Reshaping a minibinder against a Reichenbachiella protein

The surface this binder covered was a stretch of beta strands and the loops beside them, offering tyrosine rings, a leucine, glycines and some acidic side chains. It belongs to a gliding motility-associated C-terminal domain-containing protein from Reichenbachiella, and the 65-residue minibinder met it with two helices. No affinity experiments back any of this; structures and outcomes alike are predictions.

Target: MMKYIQYLALSLFLSSCDSGDFFSVPNEGGDGNYNYDSSSIYFDDRGDQSERGRNTGSFDMSLAGSEAYLSIYPRLGWSYDLVLINLTEHTLSNGSVVTSFSIQRNTQYINGAYSDDDEFRVDGTRTIDLEDNGSTIGTYDGLIYENGEIVFEFESINISSGAYTITTINAYLVD

Starting binder: DELEEELEEEMQKIFVEFMRDLQKVLKNVLGLSPKEIFKINRIVKKAFFKAYKEFIEELRKLREQ

Backbone model:
Amino acid sequence: MMKYIQYLALSLFLSSCDSGDFFSVPNEGGDGNYNYDSSSIYFDDRGDQSERGRNTGSFDMSLAGSEAYLSIYPRLGWSYDLVLINLTEHTLSNGSVVTSFSIQRNTQYINGAYSDDDEFRVDGTRTIDLEDNGSTIGTYDGLIYENGEIVFEFESINISSGAYTITTINAYLVD
Amino acid sequence: DELEEELEEEMQKIFVEFMRDLQKVLKNVLGLSPKEIFKINRIVKKAFFKAYKEFIEELRKLREQ
């Protein structure tokens, strides 16, 4: 199975041809395609800070119960594969619903044209405040708003060196 | 080099669209769950990056001729 899937993916990659609207799937409670802006701060193994600037991109999010799955590809050969957990709805005083979540801590392997075979650990930063009527009612790794916006922040740490990056994502639902 | 940077940007767009289309096929044709698709995506991206690394190495050799 894994070998055939790898060949299938490579074959589809090489063809690059797509008929467009292959299989239309209804948006289901946060499922969908998102465009995002990101900002990142890099810290080397001595703790010295440098800004990485802003990036843009897209991801698809797939909801499964109280979990959601997404992958972000900041550049070729680099990815963050994120699992959102503890999805929890909050009904605000104005009647809108905001869903909070945590980012599951995980270890990632990065192998590509631009990086060594280093292992990275991703984790949520618990820095995103949920506001209701001017007051903070909770702080989470991220929030999903009814209007299709998502905001979240995570860190990624090179396990070998201890260097790390903090990345903040603002995402906007596309259709 | 500016040509390789431009190539990388274009290949990134192709890769992201490929991964999106693959997810649709895995969900709609094979009926896989989001969790199963997430695991498969990890395998697919590893294969893609290995292939891309070999591709770039061969391109560099061709350009040196």
């Amino acid at each position: 199975m894994m070998k055939y899937i790898q060949y299938l993916a490579l074959s589809l990659f090489l063809s690059s041809c797509d008929s467009g609207d292959f299989f239309s799937v209804p948006n289901e409670g946060g499922d969908g395609n998102y465009n995002y802006d990101s900002s990142s701060i890099y810290f080397d193994d001595r703790g010295d800070q440098s800004e990485r600037g802003r990036n843009t991109g897209s991801f698809d999010m797939s909801l499964a119960g109280s979990e959601a799955y997404l992958s972000i590809y900041p550049r070729l050969g680099w990815s963050y594969d994120l699992v959102l957990i503890n999805l929890t709805e909050h009904t605000l005083s104005n009647g809108s619903v905001v869903t909070s979540f945590s980012i599951q801590r995980n270890t990632q392997y990065i192998n590509g044209a631009y990086s060594d075979d280093d292992e990275f650990r991703v984790d949520g930063t618990r820095t995103i405040d949920l506001e209701d009527n001017g007051s903070t009612i909770g702080t989470y790794d991220g929030l999903i708003y009814e209007n299709g916006e998502i905001v979240f922040e995570f860190e990624s740490i090179n396990i070998s060196s201890g260097a790390y990056t903090i990345t903040t994502i603002n995402a906007y639902l596309v259709d | 080099d500016e040509l390789e940077e431009e190539l990388e940007e274009e290949m990134q767009k192709i890769f992201v669209e490929f991964m999106r289309d693959l997810q649709k096929v895995l969900k709609n044709v094979l009926g896989l769950s989001p969790k199963e698709i997430f695991k498969i995506n990890r395998i697919v991206k590893k294969a893609f990056f290995k292939a891309y690394k070999e591709f770039i190495e061969e391109l560099r050799k061709l350009r040196e001729q």

At the start, Q12 on the binder's first helix hydrogen bonded to the backbone of target Y73 and L76. Binder F15 and V16 lay against target Y73, and binder R20 paired with target D60. On the second helix, P34, K35 and F38 gathered around target Y69, K45 paired with target D81, and F48, F49 and Y52 covered the loops. Each mutant was made from the best design so far, called the parent.

F18I, I40F and V44L likely made the binder neither tighter nor looser than the parent. None of these positions held a lasting target contact before or after. The binder did shift, with its R42 hydrogen bonding to the backbone of target Q108 and its F49 reaching target A113, but to no net effect. The swaps were dropped.

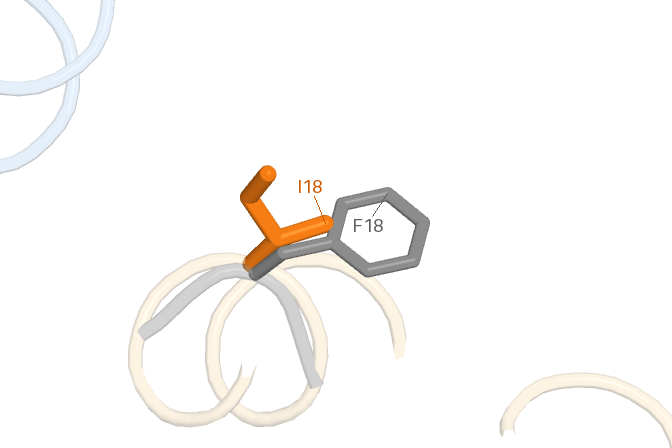
F18I, with no target residue near enough to draw; close-ups show the old side chain in gray, the new one in orange and target residues in blue. Each close-up shows one of several predicted models, with close polar atoms joined by dashes; the text goes by what most predictions agree on, which may be fewer bonds.

With F38I and V44M, the binder was predicted to bind more weakly than the parent. Binder F38 had spread across target Y69, D81, L82 and V83, while V44 had no regular partner. The mutant could not be placed reliably and was discarded. Isoleucine plausibly covers those strands less well than a flat ring, though the two swaps were not separated.

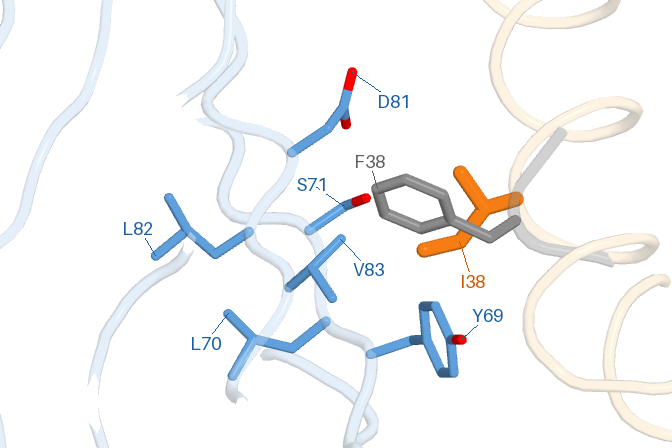
F38I beside target Y69, D81, L82 and V83.

When V16S was introduced into the parent, predicted binding declined. The valine had rested against target Y73, and with serine there was no trustworthy binding arrangement to inspect. A small polar group probably gives that ring too little nonpolar surface. Valine stayed.

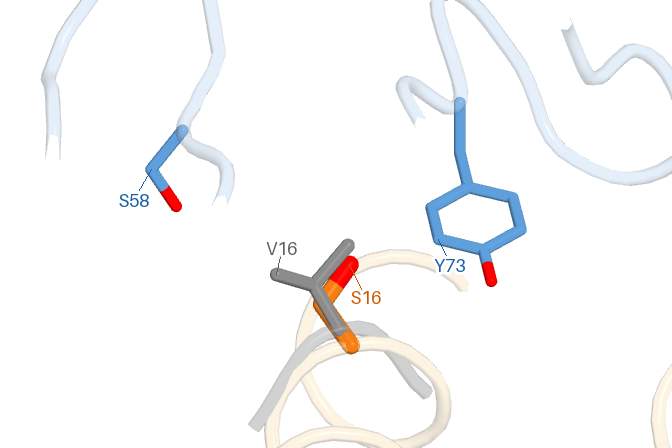
V16S with target S58 and Y73.

With D21E made, the binder was expected to bind about equally well. The swap lengthened the side chain while keeping its charge, and neither acid engaged the target consistently. The parent was unchanged.

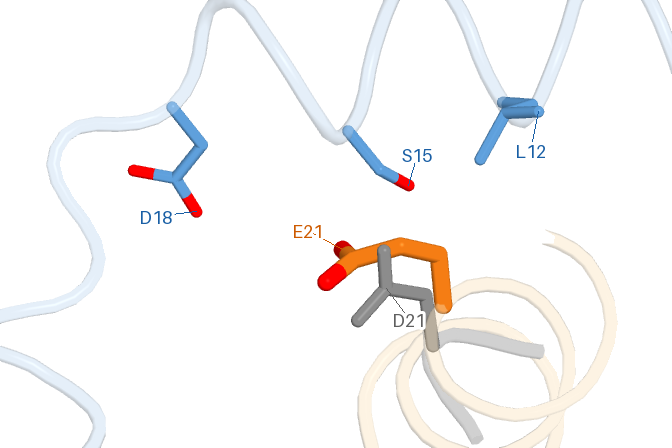
D21E with target L12, S15 and D18.

The F49Y mutant looked, in the models, like neither a better nor a worse binder than the parent. The ring stayed on target G77 and N111 and traded G112 for L76. As the binder shifted, its R20 gained a hydrogen bond to target S58 and stopped packing against D60. The loops seemed to tolerate the hydroxyl without rewarding it, and the swap was not kept.

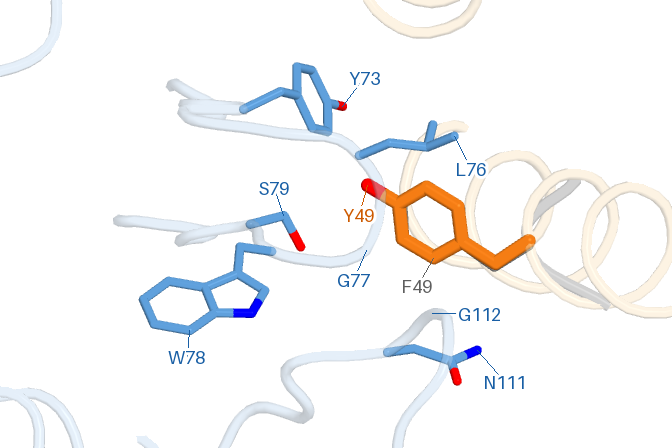
F49Y among target L76, G77, N111 and G112.

The computed outcome of I14K was no real change in binding. Neither side chain had a stable hold on the target, which may explain why a charge was tolerated. Binder V16 lost its contact with target Y73 at no evident cost. The parent stood.

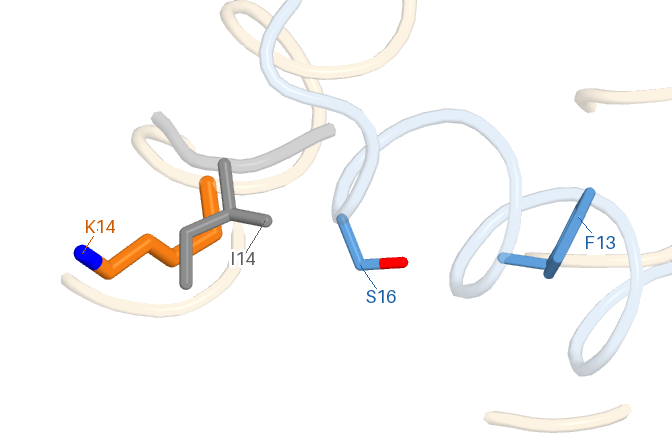
I14K with target F13 and S16.

K50L was predicted to leave the binder neither tighter nor looser. Lysine and leucine both only grazed target N111, so the greasier side chain presumably had little to bury. Packing between binder R20 and target D60 was lost again, and the swap was left behind.

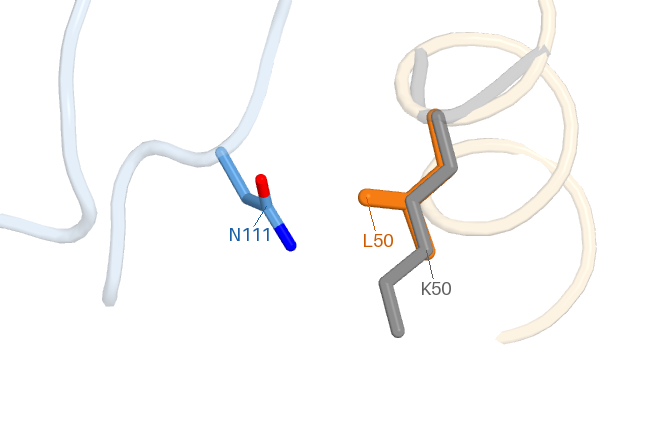
K50L next to target N111.

The V16L mutant was modelled to bind more strongly than the parent. Leucine lay on target Y73 as valine had, and binder F49 now reached that ring too, although R20 no longer packed against target D60. Taken with the serine result, this suggests that Y73 favors a nonpolar neighbor, and that leucine's extra reach fills the space better. V16L became the parent.

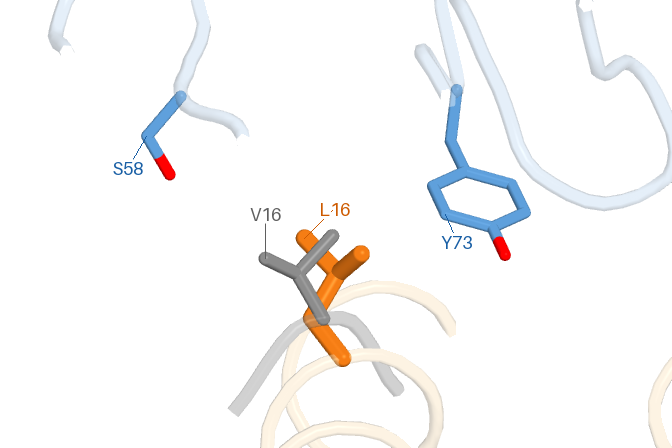
V16L with target S58 and Y73.

When R20P and K53R went into that parent, predicted binding fell sharply. Binder R20 had formed a salt bridge with target D60, and K53 had leaned on target A113. The mutant had no dependable placement and was rejected. Proline cannot make that bridge and tends to break a helix, so it is the likelier culprit, but it was not tested alone.

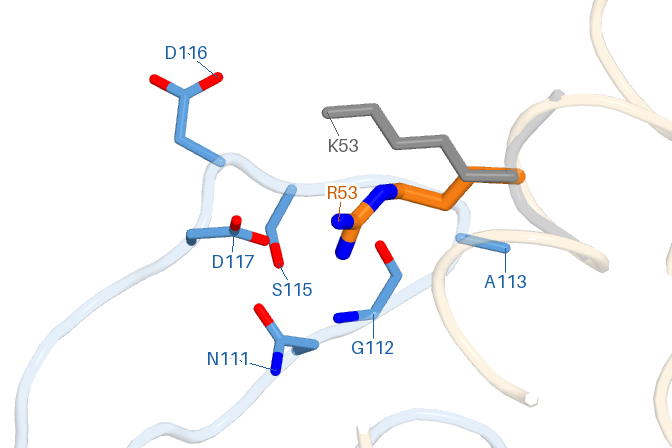
K53R near target N111, G112, A113 and D116.

With F15L, K35M and K53V made, the binder was expected to bind worse. Binder F15 had spanned target Y73 and L76, whereas leucine reached only Y73. Methionine preserved the contact of position 35 with target Y69, but valine at 53 let go of target A113, and binder F49 came off Y73. Thinner coverage of the loops could explain the decline, and none of the swaps was kept.

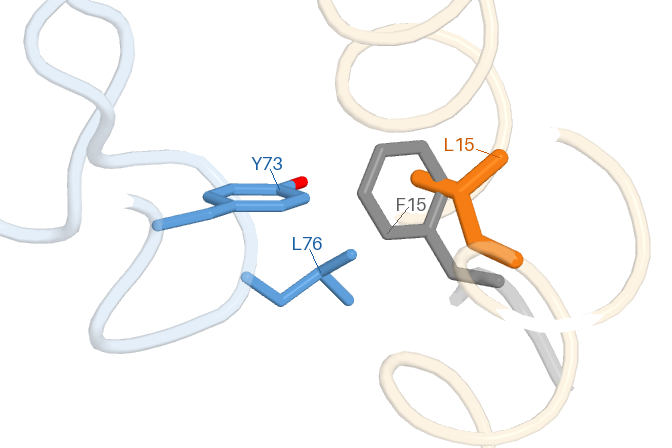
F15L with target Y73 and L76.

The mutant carrying D21N, N28D and R42M looked like a better binder in the prediction. Positions 21 and 28 had no persistent target contact in either form. Methionine at 42 stayed against target D81 while giving up arginine's salt bridge, and binder F49 picked up target W78. That bridge may have been dispensable because binder K45 also paired with D81, but the contacts do not say which swap helped. All three joined V16L in the parent.

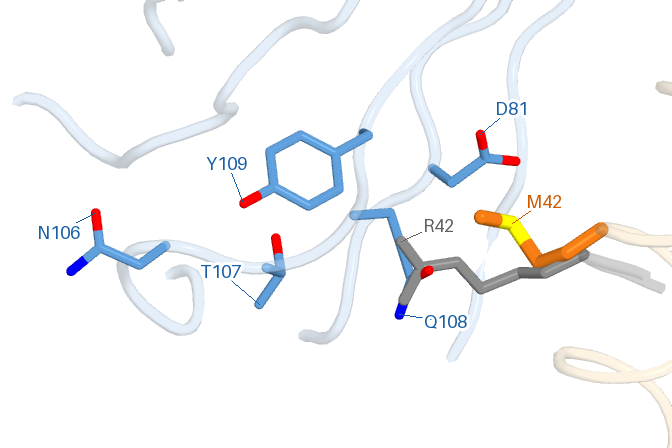
R42M with target D81, T107, Q108 and Y109.

The predicted outcome of E8W and F38Y was a large loss of binding. Binder E8 had only brushed target R75, L76 and Y114, while tryptophan settled on G77 and A113. Tyrosine at 38 kept target Y69, D81 and V83 but lost L82. The binder moved: its Q12 exchanged backbone hydrogen bonds to target Y73 and L76 for bonding to P74, and its F15 left L76. New contacts from binder M19 to target Y73 and binder Q23 to target D60 evidently did not compensate. Added bulk at either position could have displaced the helices, and both swaps were dropped.

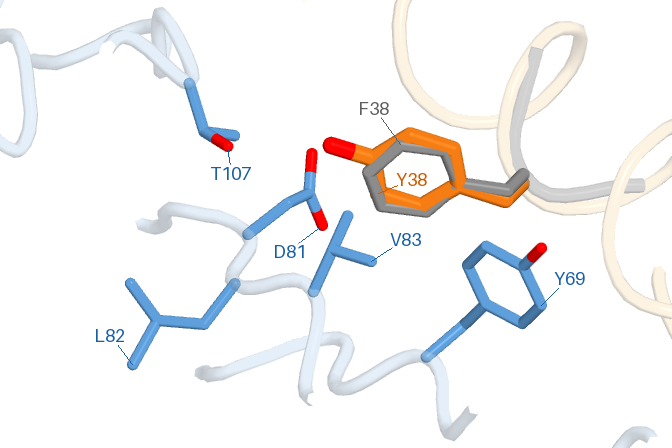
F38Y with target Y69, D81, L82 and V83.

Q12H and K53F made the binder tighter than the parent, by prediction. Histidine kept the hydrogen bond to the backbone of target Y73 and the contact with R75, and it packed against L76 where glutamine had hydrogen bonded. Position 53 moved from target Y114 onto G77 and G112, while binder F49 lost target Y73. Glycines leave the backbone exposed, which may suit a flat ring, though the credit cannot be divided between the swaps. Both were carried forward.

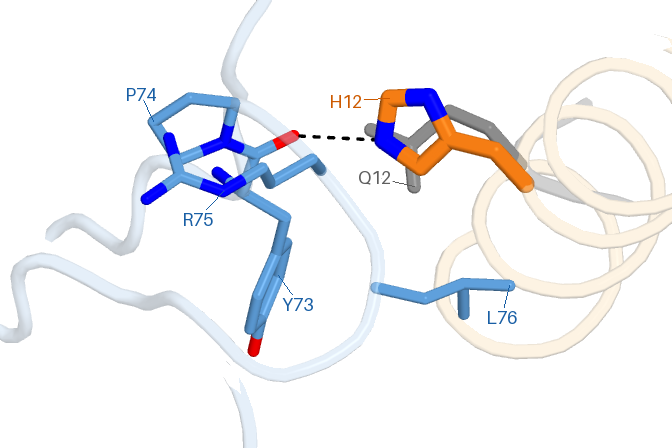
Q12H with target Y73, P74, R75 and L76.

With N41L, K45F and K46D, the binder was computed to bind far more weakly than this new parent. Binder N41 had only skimmed target Y73, as K46 had Y109 and N111. Binder K45 had done much more, lying along target Y73 and S79, hydrogen bonding to S79 and pairing with D81. No convincing complex emerged for the mutant, and it was rejected. Removing that lysine while adding an acid near D81 is a plausible cause.

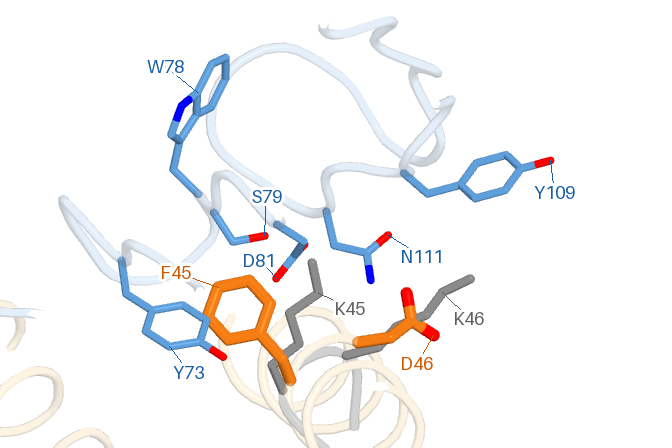
K45F and K46D with target Y73, S79, D81, Y109 and N111.

When L16Y and F53W were introduced, modelled binding dropped steeply. Position 16 left target Y73 for S58, and position 53 left target G77 and G112 for A113. Either larger side chain may have outgrown its spot, which would put an upper limit on the useful size there. The parent kept L16 and F53.

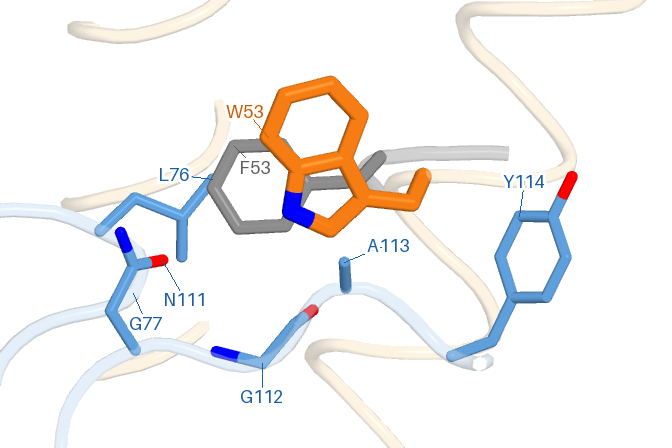
F53W with target G77, G112, A113 and Y114.

With K45Y and F49L made, the binder was expected to bind worse. Tyrosine at 45 lay against target Y73, G77, W78 and S79 and hydrogen bonded to the backbone of R75, G77 and W78, but the D81 salt bridge and S79 hydrogen bond were gone. Leucine at 49 kept target L76 and G77 and traded W78 for I110 and Y114. The binder shifted, bringing its E8, H12 and F38 onto target L76, Y73 and L70 respectively, while its F15 lost L76 and its F53 left the glycines. The new contacts apparently were worth less than those they displaced, and neither swap was kept.

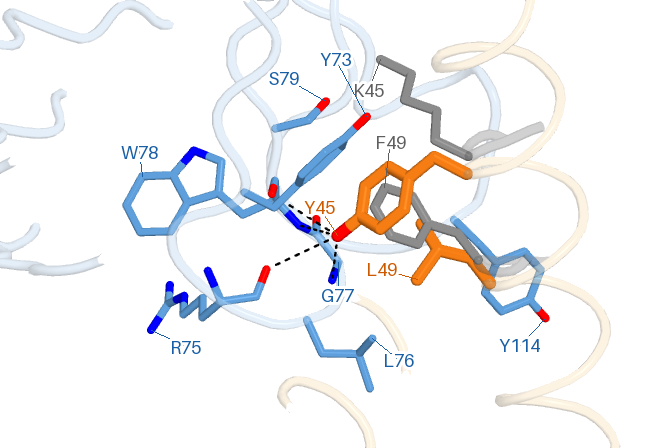
K45Y and F49L with target Y73, R75, L76, G77, W78 and S79.

The best design overall carried Q12H, V16L, D21N, N28D, R42M and K53F. It was predicted to bind far better than the starting binder, with a confidently modelled interface.

Final binder: DELEEELEEEMHKIFLEFMRNLQKVLKDVLGLSPKEIFKINMIVKKAFFKAYFEFIEELRKLREQ

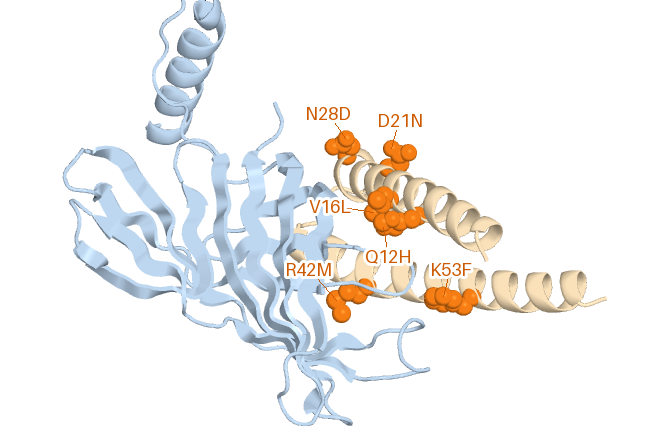
The whole final complex, with the target pale blue, the binder pale orange and side chains that differ from the start as orange spheres.

For this target, the predictions favor a binder that wraps target Y73 and L76. That means a medium aliphatic side chain at binder position 16, where leucine was the only gain traced to a single swap, along with a ring at 15 spanning both residues and a backbone hydrogen bond partner such as histidine at 12. Binder F48, F49, Y52 and F53 supply aromatic cover for the loops, with tyrosine tolerated at 49. Over the strands, the favored design keeps P34, K35 and F38 around target Y69, arginine at 20 for target D60, and lysine at 45 for target S79 and D81, while position 42 can be neutral.

The predictions argue against serine at 16. Less certainly, because the swaps came in groups, they also argue against proline in the first helix, aromatics in place of K45, replacing F38, shrinking F15, and oversized rings at 8, 16 or 53. Single swaps at binder positions with little or no target contact made no real difference to predicted binding.